# Nanobody replacements against a nickel-type superoxide dismutase maturation protease

The target is the nickel-type superoxide dismutase maturation protease from Actinomycetes.

Target sequence: MGASRQRGWRLARVRGRSMLPTLREGDLLLVHLVHQGRSPGPGQVVVALLPGGRGLGVKRVRRIEAQGYWLEGDNPHEGTDSRVFGPVPAQHIRARVVARVWPRPAPLGQGHSSAGTARYR

Starting nanobody, numbered sequentially rather than by an antibody scheme: EVQLVESGGGLVQPGRSLTLSCAASGFTVSDYFMGWYRQAPGKQRELVAAIYGDNAQYADSVKGRFTISRDNAKNSIYLQMNSLRPEDTALYYCARVSEDPSGDGLLVWGQGTQVTVSS

Computed backbone of the complex, before any changes:
């Protein structure tokens, strides 16, 4: 369910290895739908509909071009991203990944503010 | 100001029950993903239970024994812990997950409440 508030927050489970070491297979992510909130910027992790029938994938925005978002996986050795299929149109960027919430909590770290850092204490 | 204050921890014998409370101020708990996390000595902090909307999530190690709940009138979340085991010994934290102004994930923590399960 999860949609009773209709504020655009969803849970997503990581599949595959393209975001290692940042995200591992099975990690549970809290995401915010782009339609319901801000558009993603460079450095942010997104859920996007990938071209070529690849379906939804988790990638990092490296840059935003006139034709769309240049997306790359954090794992240099596995996965297919914009280095193969080029920029992804803005309409295919479905959600911003806000944080991993399971198994261990982590913001996915643009490193922009101290308020965005999980406090251990 | 956003604050989370945990209470209800203590020393209990195995098999007993304990209820943890987390009182929130500065925001409405029903609007956010809220969770109970725990940290045992020498280990990383891990999710125990979380609540958002009508849904709850549980770590496999606590399913069937722990229940998370929310009381909107008291702006609080709770963790009912039944059938406690020594391996449940940890510092338990309440957390809110949200975004900072730049869109990065922001986890706000309470100070934690200690649960010790020993015979």
């Amino acid at each position: 369910m999860g949609a009773s508030r209709q504020r655009g927050w969803r849970l997503a489970r990581v599949r595959g290895r393209s975001m290692l070491p940042t995200l591992r297979e099975g990690d549970l992510l809290l995401v915010h739908l782009v339609h319901q909130g801000r558009s993603p910027g460079p450095g942010q992790v997104v859920v996007a509909l990938l071209p070529g029938g690849r379906g939804l994938g988790v990638k990092r925005v490296r840059r935003i071009e006139a034709q769309g978002y240049w997306l790359e996986g954090d794992n240099p050795h596995e996965g297919t991203d914009s280095r193969v299929f080029g920029p992804v149109p803005a309409q295919h960027i479905r959600a911003r990944v806000v944080a991993r919430v399971w198994p261990r909590p982590a913001p996915l770290g643009q490193g922009h503010s101290s308020a965005g850092t999980a406090r251990y204490r | 100001e956003v604050q989370l204050v945990e209470s209800g921890g203590g020393l209990v014998q195995p098999g007993r029950s304990l209820t943890l409370s987390c009182a929130a101020s500065g925001f409405t708990v029903s609007d956010y993903f809220m969770g109970w996390y725990r940290q045992a000595p020498g280990k990383q902090r891990e999710l125990v239970a979380a609540i958002y909307g009508d849904n709850a999530q549980y770590a496999d190690s606590v399913k069937g024994r722990f229940t998370i709940s929310r009381d909107n009138a008291k702006n609080s979340i709770y963790l009912q812990m039944n059938s406690l085991r020594p391996e449940d010994t940890a510092l338990y934290y309440c957390a809110r997950v949200s975004e900072d102004p730049s869109g990065d994930g922001l986890l706000v923590w309470g100070q934690g409440t200690q649960v010790t399960v020993s015979s």

All structures and effects on binding here are computed, so they are plausible estimates rather than measurements.

## G105→A

The first mutant carries G105→A in the nanobody's CDR3, and the modelled interaction gets weaker. G105 makes a main-chain hydrogen bond with the backbone of target V98, a strand residue. The alanine complex cannot be placed reliably, but a methyl group might crowd this pairing or disfavor the conformation it needs. The starting design remains the running best.

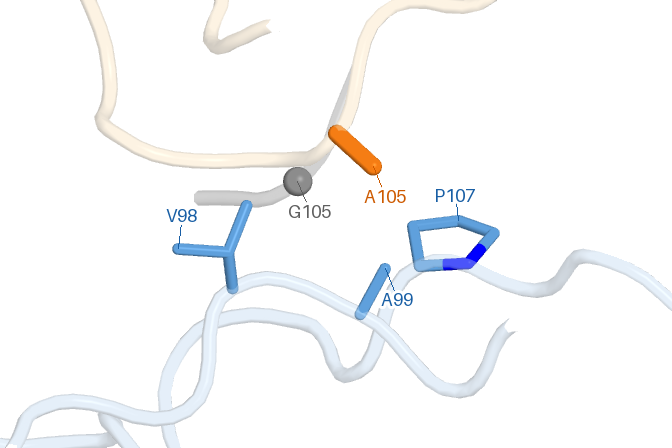
G105→A near target V98, A99 and P107, with the old side chain in gray, the new one in orange and target residues in blue. Only one of the repeated predictions is pictured each time, with dashes for its possible hydrogen bonds; the description keeps to bonds found in a majority of the models.

## E99→I

E99→I, also in CDR3, weakens the modelled interaction and is dropped. The glutamate lies against target W9 and V98 while forming a salt bridge with target R96. Isoleucine offers hydrocarbon but no charge, so losing the salt bridge is a likely cost, although the mutant's structure is too uncertain to confirm it.

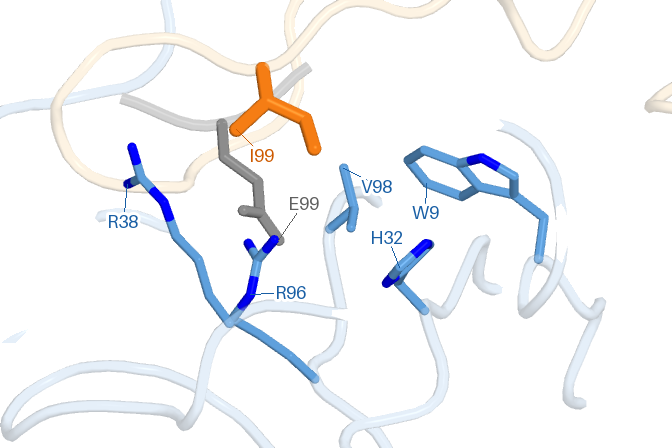
E99→I among target W9, R96 and V98.

## D54→Y

With D54→Y in CDR2, the modelled interaction is about as strong as before. The aspartate only grazes target S4, and tyrosine finds no lasting partner. Elsewhere, binder D104 loses its hydrogen bond to target Q110 with no evident net penalty. The replacement is not kept.

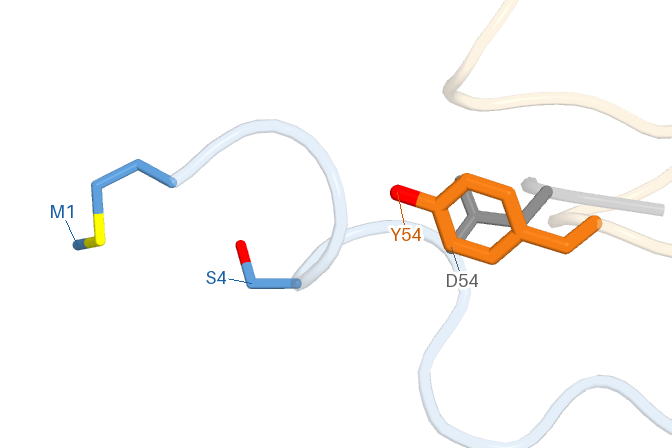
D54→Y beside target M1 and S4.

## N55→D

Next door, N55→D makes the modelled interaction weaker, so the asparagine stays. N55 has no consistent contact with the target, and the mutant yields no trustworthy binding geometry. The replacement adds negative charge with little change in shape, but the contacts do not explain the loss.

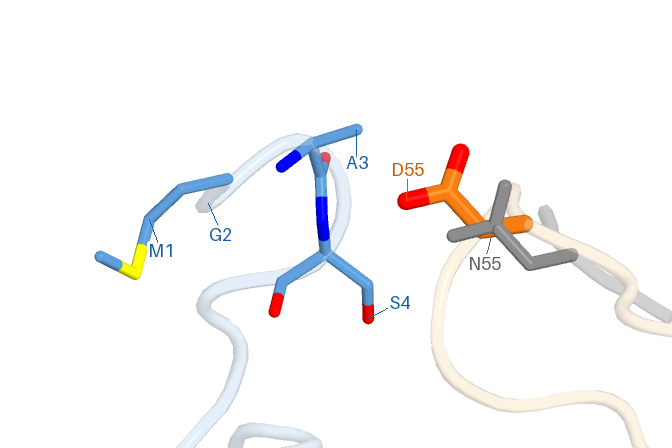
N55→D near target M1, G2, A3 and S4.

## N55→S

N55→S leaves the modelled interaction essentially unchanged and is not carried forward. Serine is neutral and polar, like the unpartnered asparagine it replaces. That hints that charge is the trouble with aspartate, a tentative reading since this complex is also poorly defined.

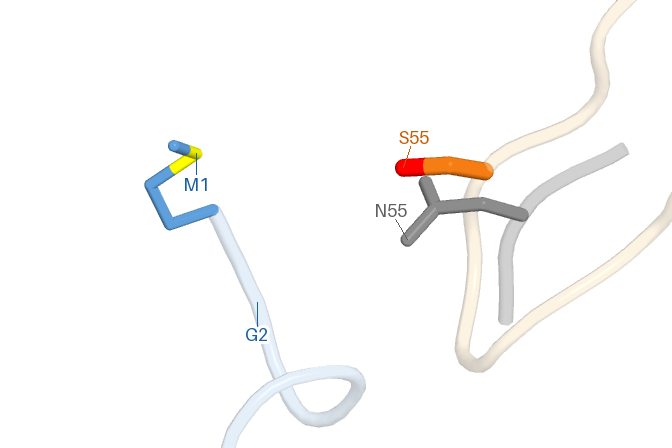
N55→S near target M1 and G2.

## L107→F

L107→F, late in CDR3, makes the modelled interaction stronger. Leucine rests on the target's loop prolines P105 and P107; phenylalanine keeps these and also reaches target A99 and A106. Aromatic faces sit well against proline rings, and the broader coverage apparently outweighs the loss of a hydrogen bond from binder G103's backbone to target R96. This mutant becomes the running best.

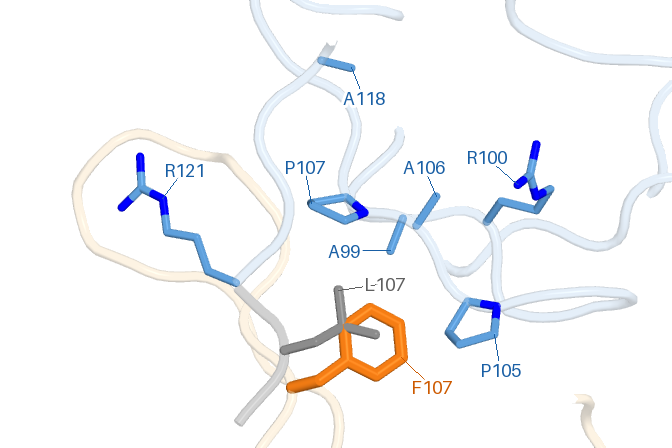
L107→F with target A99, P105, A106 and P107.

## Y52→E

The modelled interaction becomes much weaker with Y52→E in CDR2, and the tyrosine is retained. Y52 leans on L11, a hydrophobic residue in a target strand. No dependable arrangement emerges for the mutant, but a carboxylate would presumably pay heavily for shedding water beside a leucine.

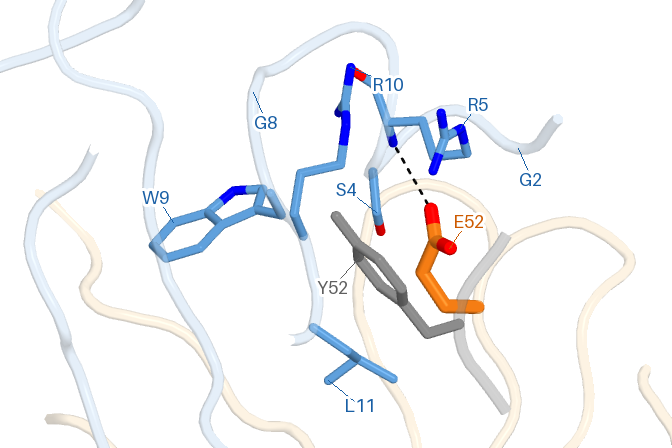
Y52→E beside target W9, R10 and L11.

## G103→N

G103→N in CDR3 gives a weaker modelled interaction and is set aside. Glycine only brushes target R38, Q44 and V97, and asparagine holds no stable contact. The nanobody shifts: its L106 now meets target P107, but its G105 loses the backbone pairing with target V98. The cost seems to lie in this rearrangement.

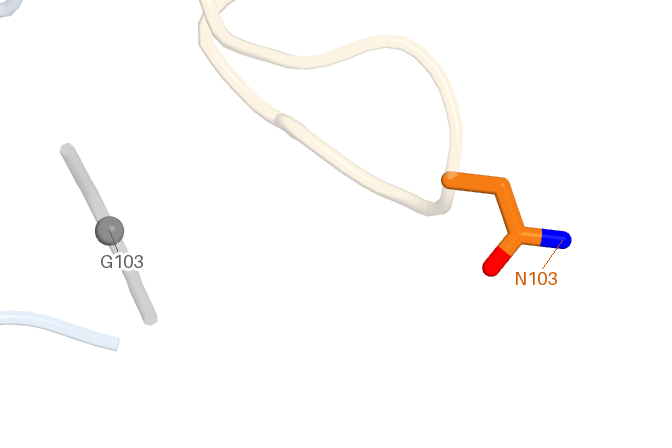
G103→N, with the old binder superimposed on the new pose and no target residue near enough to draw.

## G103→Y

G103→Y likewise weakens the modelled interaction, so glycine stays. The tyrosine settles on nothing, binder L106 again gains target P107, and the bond between binder G105 and target V98 again breaks. Binder E99 also comes away from V98. Such similar damage from different side chains suggests that the loop relies on glycine's conformational freedom.

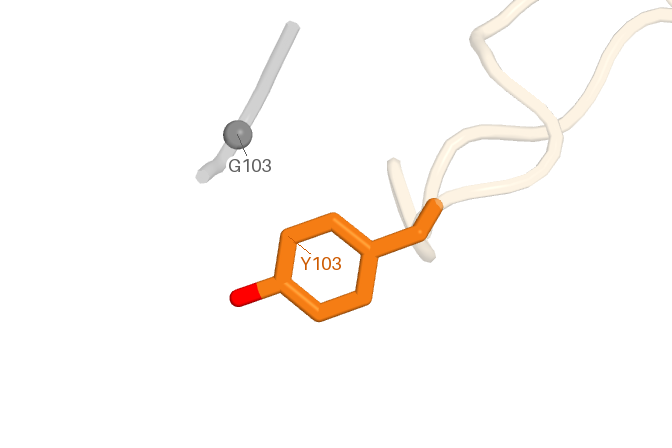
G103→Y, with the old binder overlaid on the new pose and no target residue within drawing range.

## D54→G

D54→G makes no appreciable difference to the modelled interaction and is not adopted. In the running best, D54 touches target M1, a contact that glycine gives up. Since tyrosine is tolerated too, this CDR2 side chain probably contributes little.

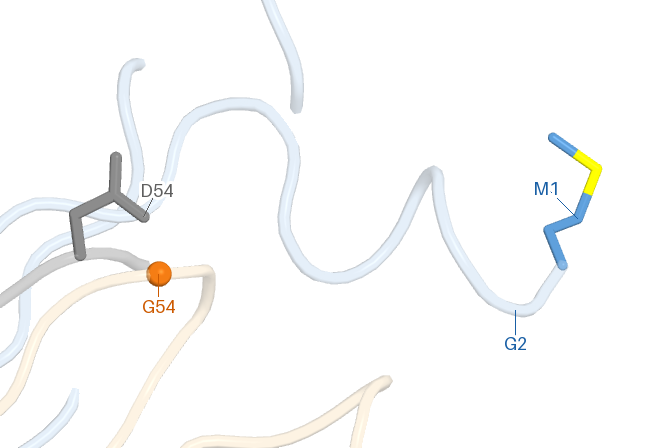
D54→G beside target M1 and G2.

## G53→A

The modelled interaction holds level with G53→A in CDR2. Glycine has no persistent partner, whereas the alanine backbone forms a hydrogen bond to Q6 in a target loop. Such a bond may merely replace one to water. The running best keeps G53.

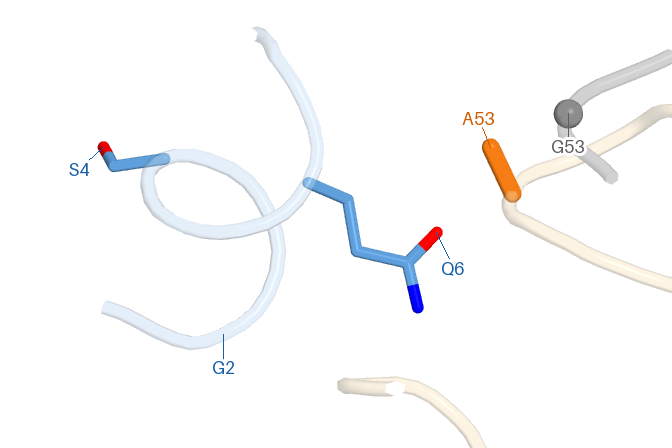
G53→A near target G2, S4 and Q6.

## D100→Y

D100→Y in CDR3 weakens the modelled interaction sharply and is discarded. D100 hydrogen-bonds to target R38 through its backbone, which tyrosine could in principle do too, and the mutant cannot be positioned with confidence. Perhaps aspartate supports the loop's shape or suits the nearby target arginines; the contacts do not settle it.

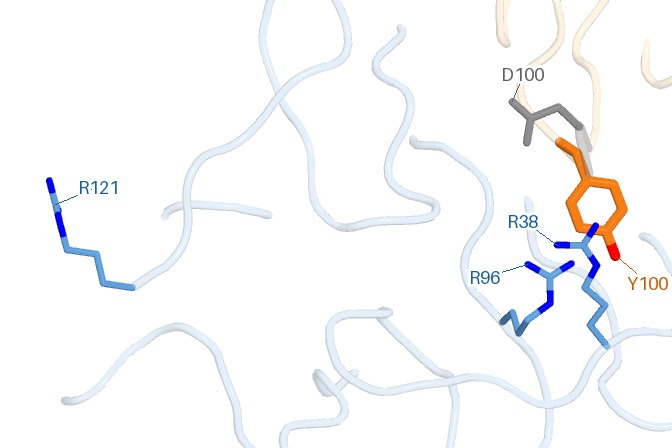
D100→Y with target R38, R96 and R121.

## S102→D

After S102→D in CDR3, the modelled interaction is much the same, and serine is kept. Both residues bond to target Q44 through the main chain, which may explain the indifference to the side chain. A new contact between binder Y52 and target Q6 brings no clear benefit.

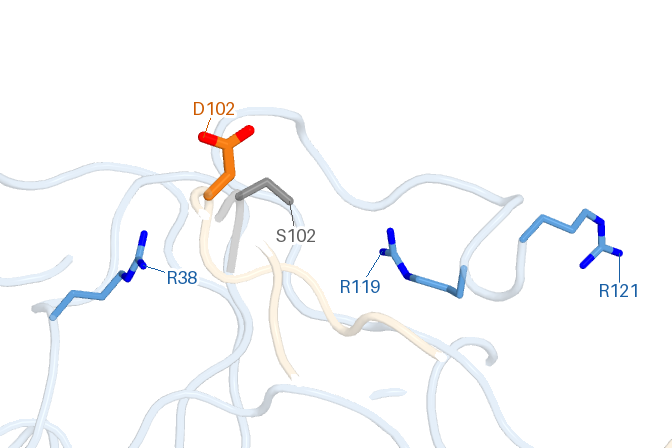
S102→D near target R38, R119 and R121.

## Y52→L

Y52→L in CDR2 makes the modelled interaction much stronger. Where tyrosine rests on target L11, leucine lies along target W9, R10 and L11, and binder V97 gains contact with target V101. A compact aliphatic group seems to fit this strand better than either the longer aromatic or a charged glutamate. L52 joins F107 in the running best.

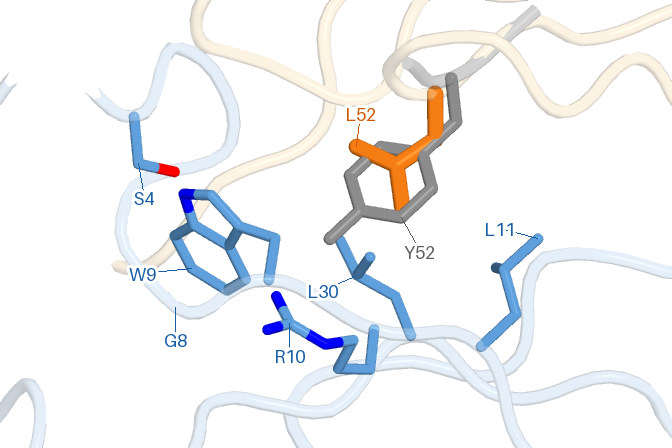
Y52→L with target W9, R10, L11 and L30.

## V97→F

A far weaker modelled interaction follows V97→F, near the start of CDR3. Valine nestles against target L30 and V101; phenylalanine retains only V101, and binder L52 loses target L11. The ring is probably too bulky here and disturbs the neighboring packing. Valine stays.

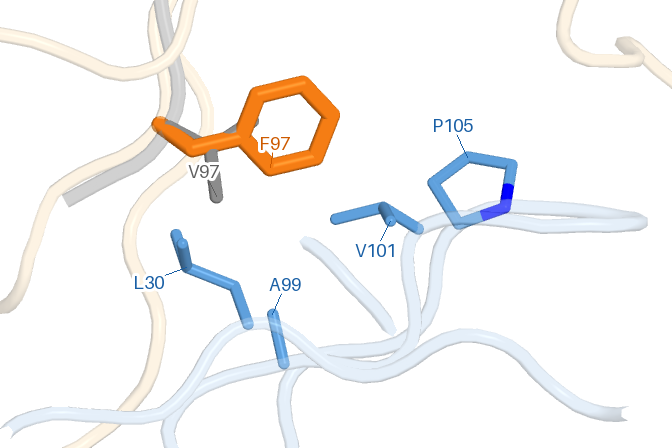
V97→F among target L30, A99, V101 and P105.

## G53→N

G53→N neither strengthens nor weakens the modelled interaction noticeably. In the running best, glycine just skims target Q6. Asparagine hydrogen-bonds to the backbone of target W9, and binder E99 gains a bond to target H32. As with alanine, extra polar contacts bring no net advantage, and the replacement is left out.

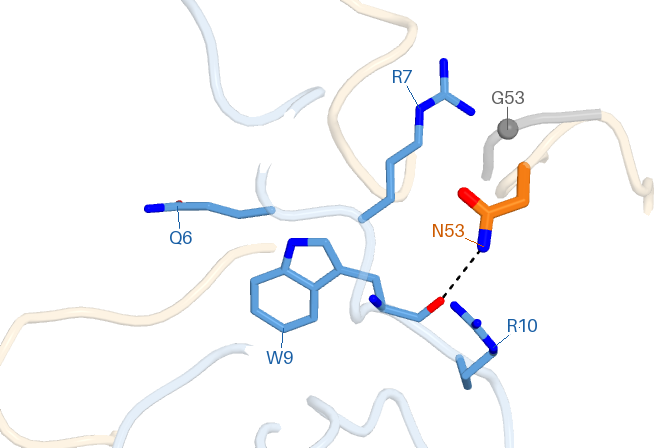
G53→N beside target Q6, R7, W9 and R10.

## F107→L

F107→L restores the starting CDR3 residue, and the modelled interaction gets much weaker. Leucine still covers target P105 and P107 but gives up A99 and A106, and a new salt bridge from binder D104 to target R119 does not compensate. The ring's wider reach appears to matter with L52 present as well, so F107 is kept.

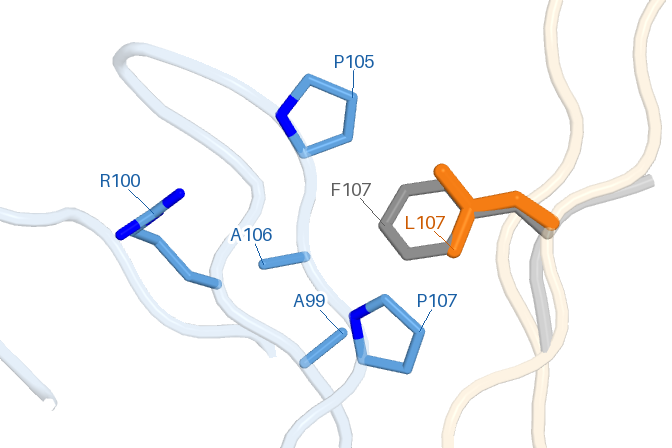
F107→L with target A99, P105, A106 and P107.

## The overall best: Y52→L + L107→F

The best design of the series carries Y52→L + L107→F. Its interface is confidently predicted, and its modelled interaction is much stronger than that of the start.

Final sequence: EVQLVESGGGLVQPGRSLTLSCAASGFTVSDYFMGWYRQAPGKQRELVAAILGDNAQYADSVKGRFTISRDNAKNSIYLQMNSLRPEDTALYYCARVSEDPSGDGLFVWGQGTQVTVSS

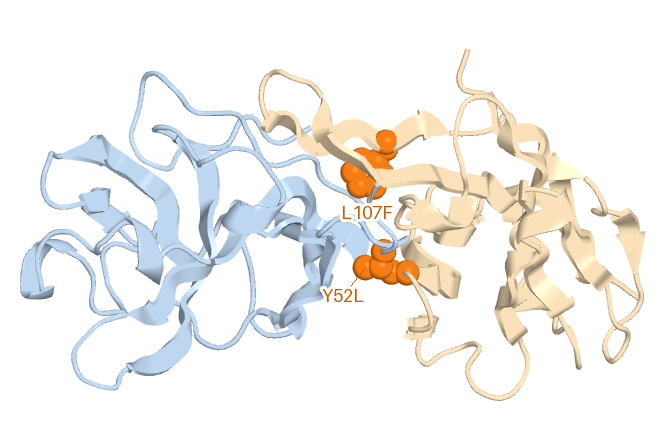
The whole final complex, with the target in pale blue, the binder in pale orange and the side chains from Y52→L + L107→F as orange spheres.

## What this target wants from a binder

The predictions favor hydrophobic side chains sized to each patch: leucine at binder position 52 along target W9 to L11, phenylalanine at 107 across target A99 and P105 to P107, and a small valine at 97 against target L30 and V101. Around these, binder F33 covers target L11, L30 and V101, framework Y37 and W109 meet target P105, and binder D31 pairs with target R7, though none of these positions is varied here.

In CDR3, the predictions also favor glutamate at 99 for its salt bridge to target R96, aspartate at 100, and glycines at 103 and 105, which appear to preserve the backbone pairing with target V98. Binder positions 53, 54 and 102 tolerate the replacements tried without benefiting from them.

For predicted binding, the things to avoid are negative charge at binder 52 or 55, an aromatic ring at 97 or 100, losing the acid at 99, shrinking 107 to leucine, and adding side chains to the CDR3 glycines.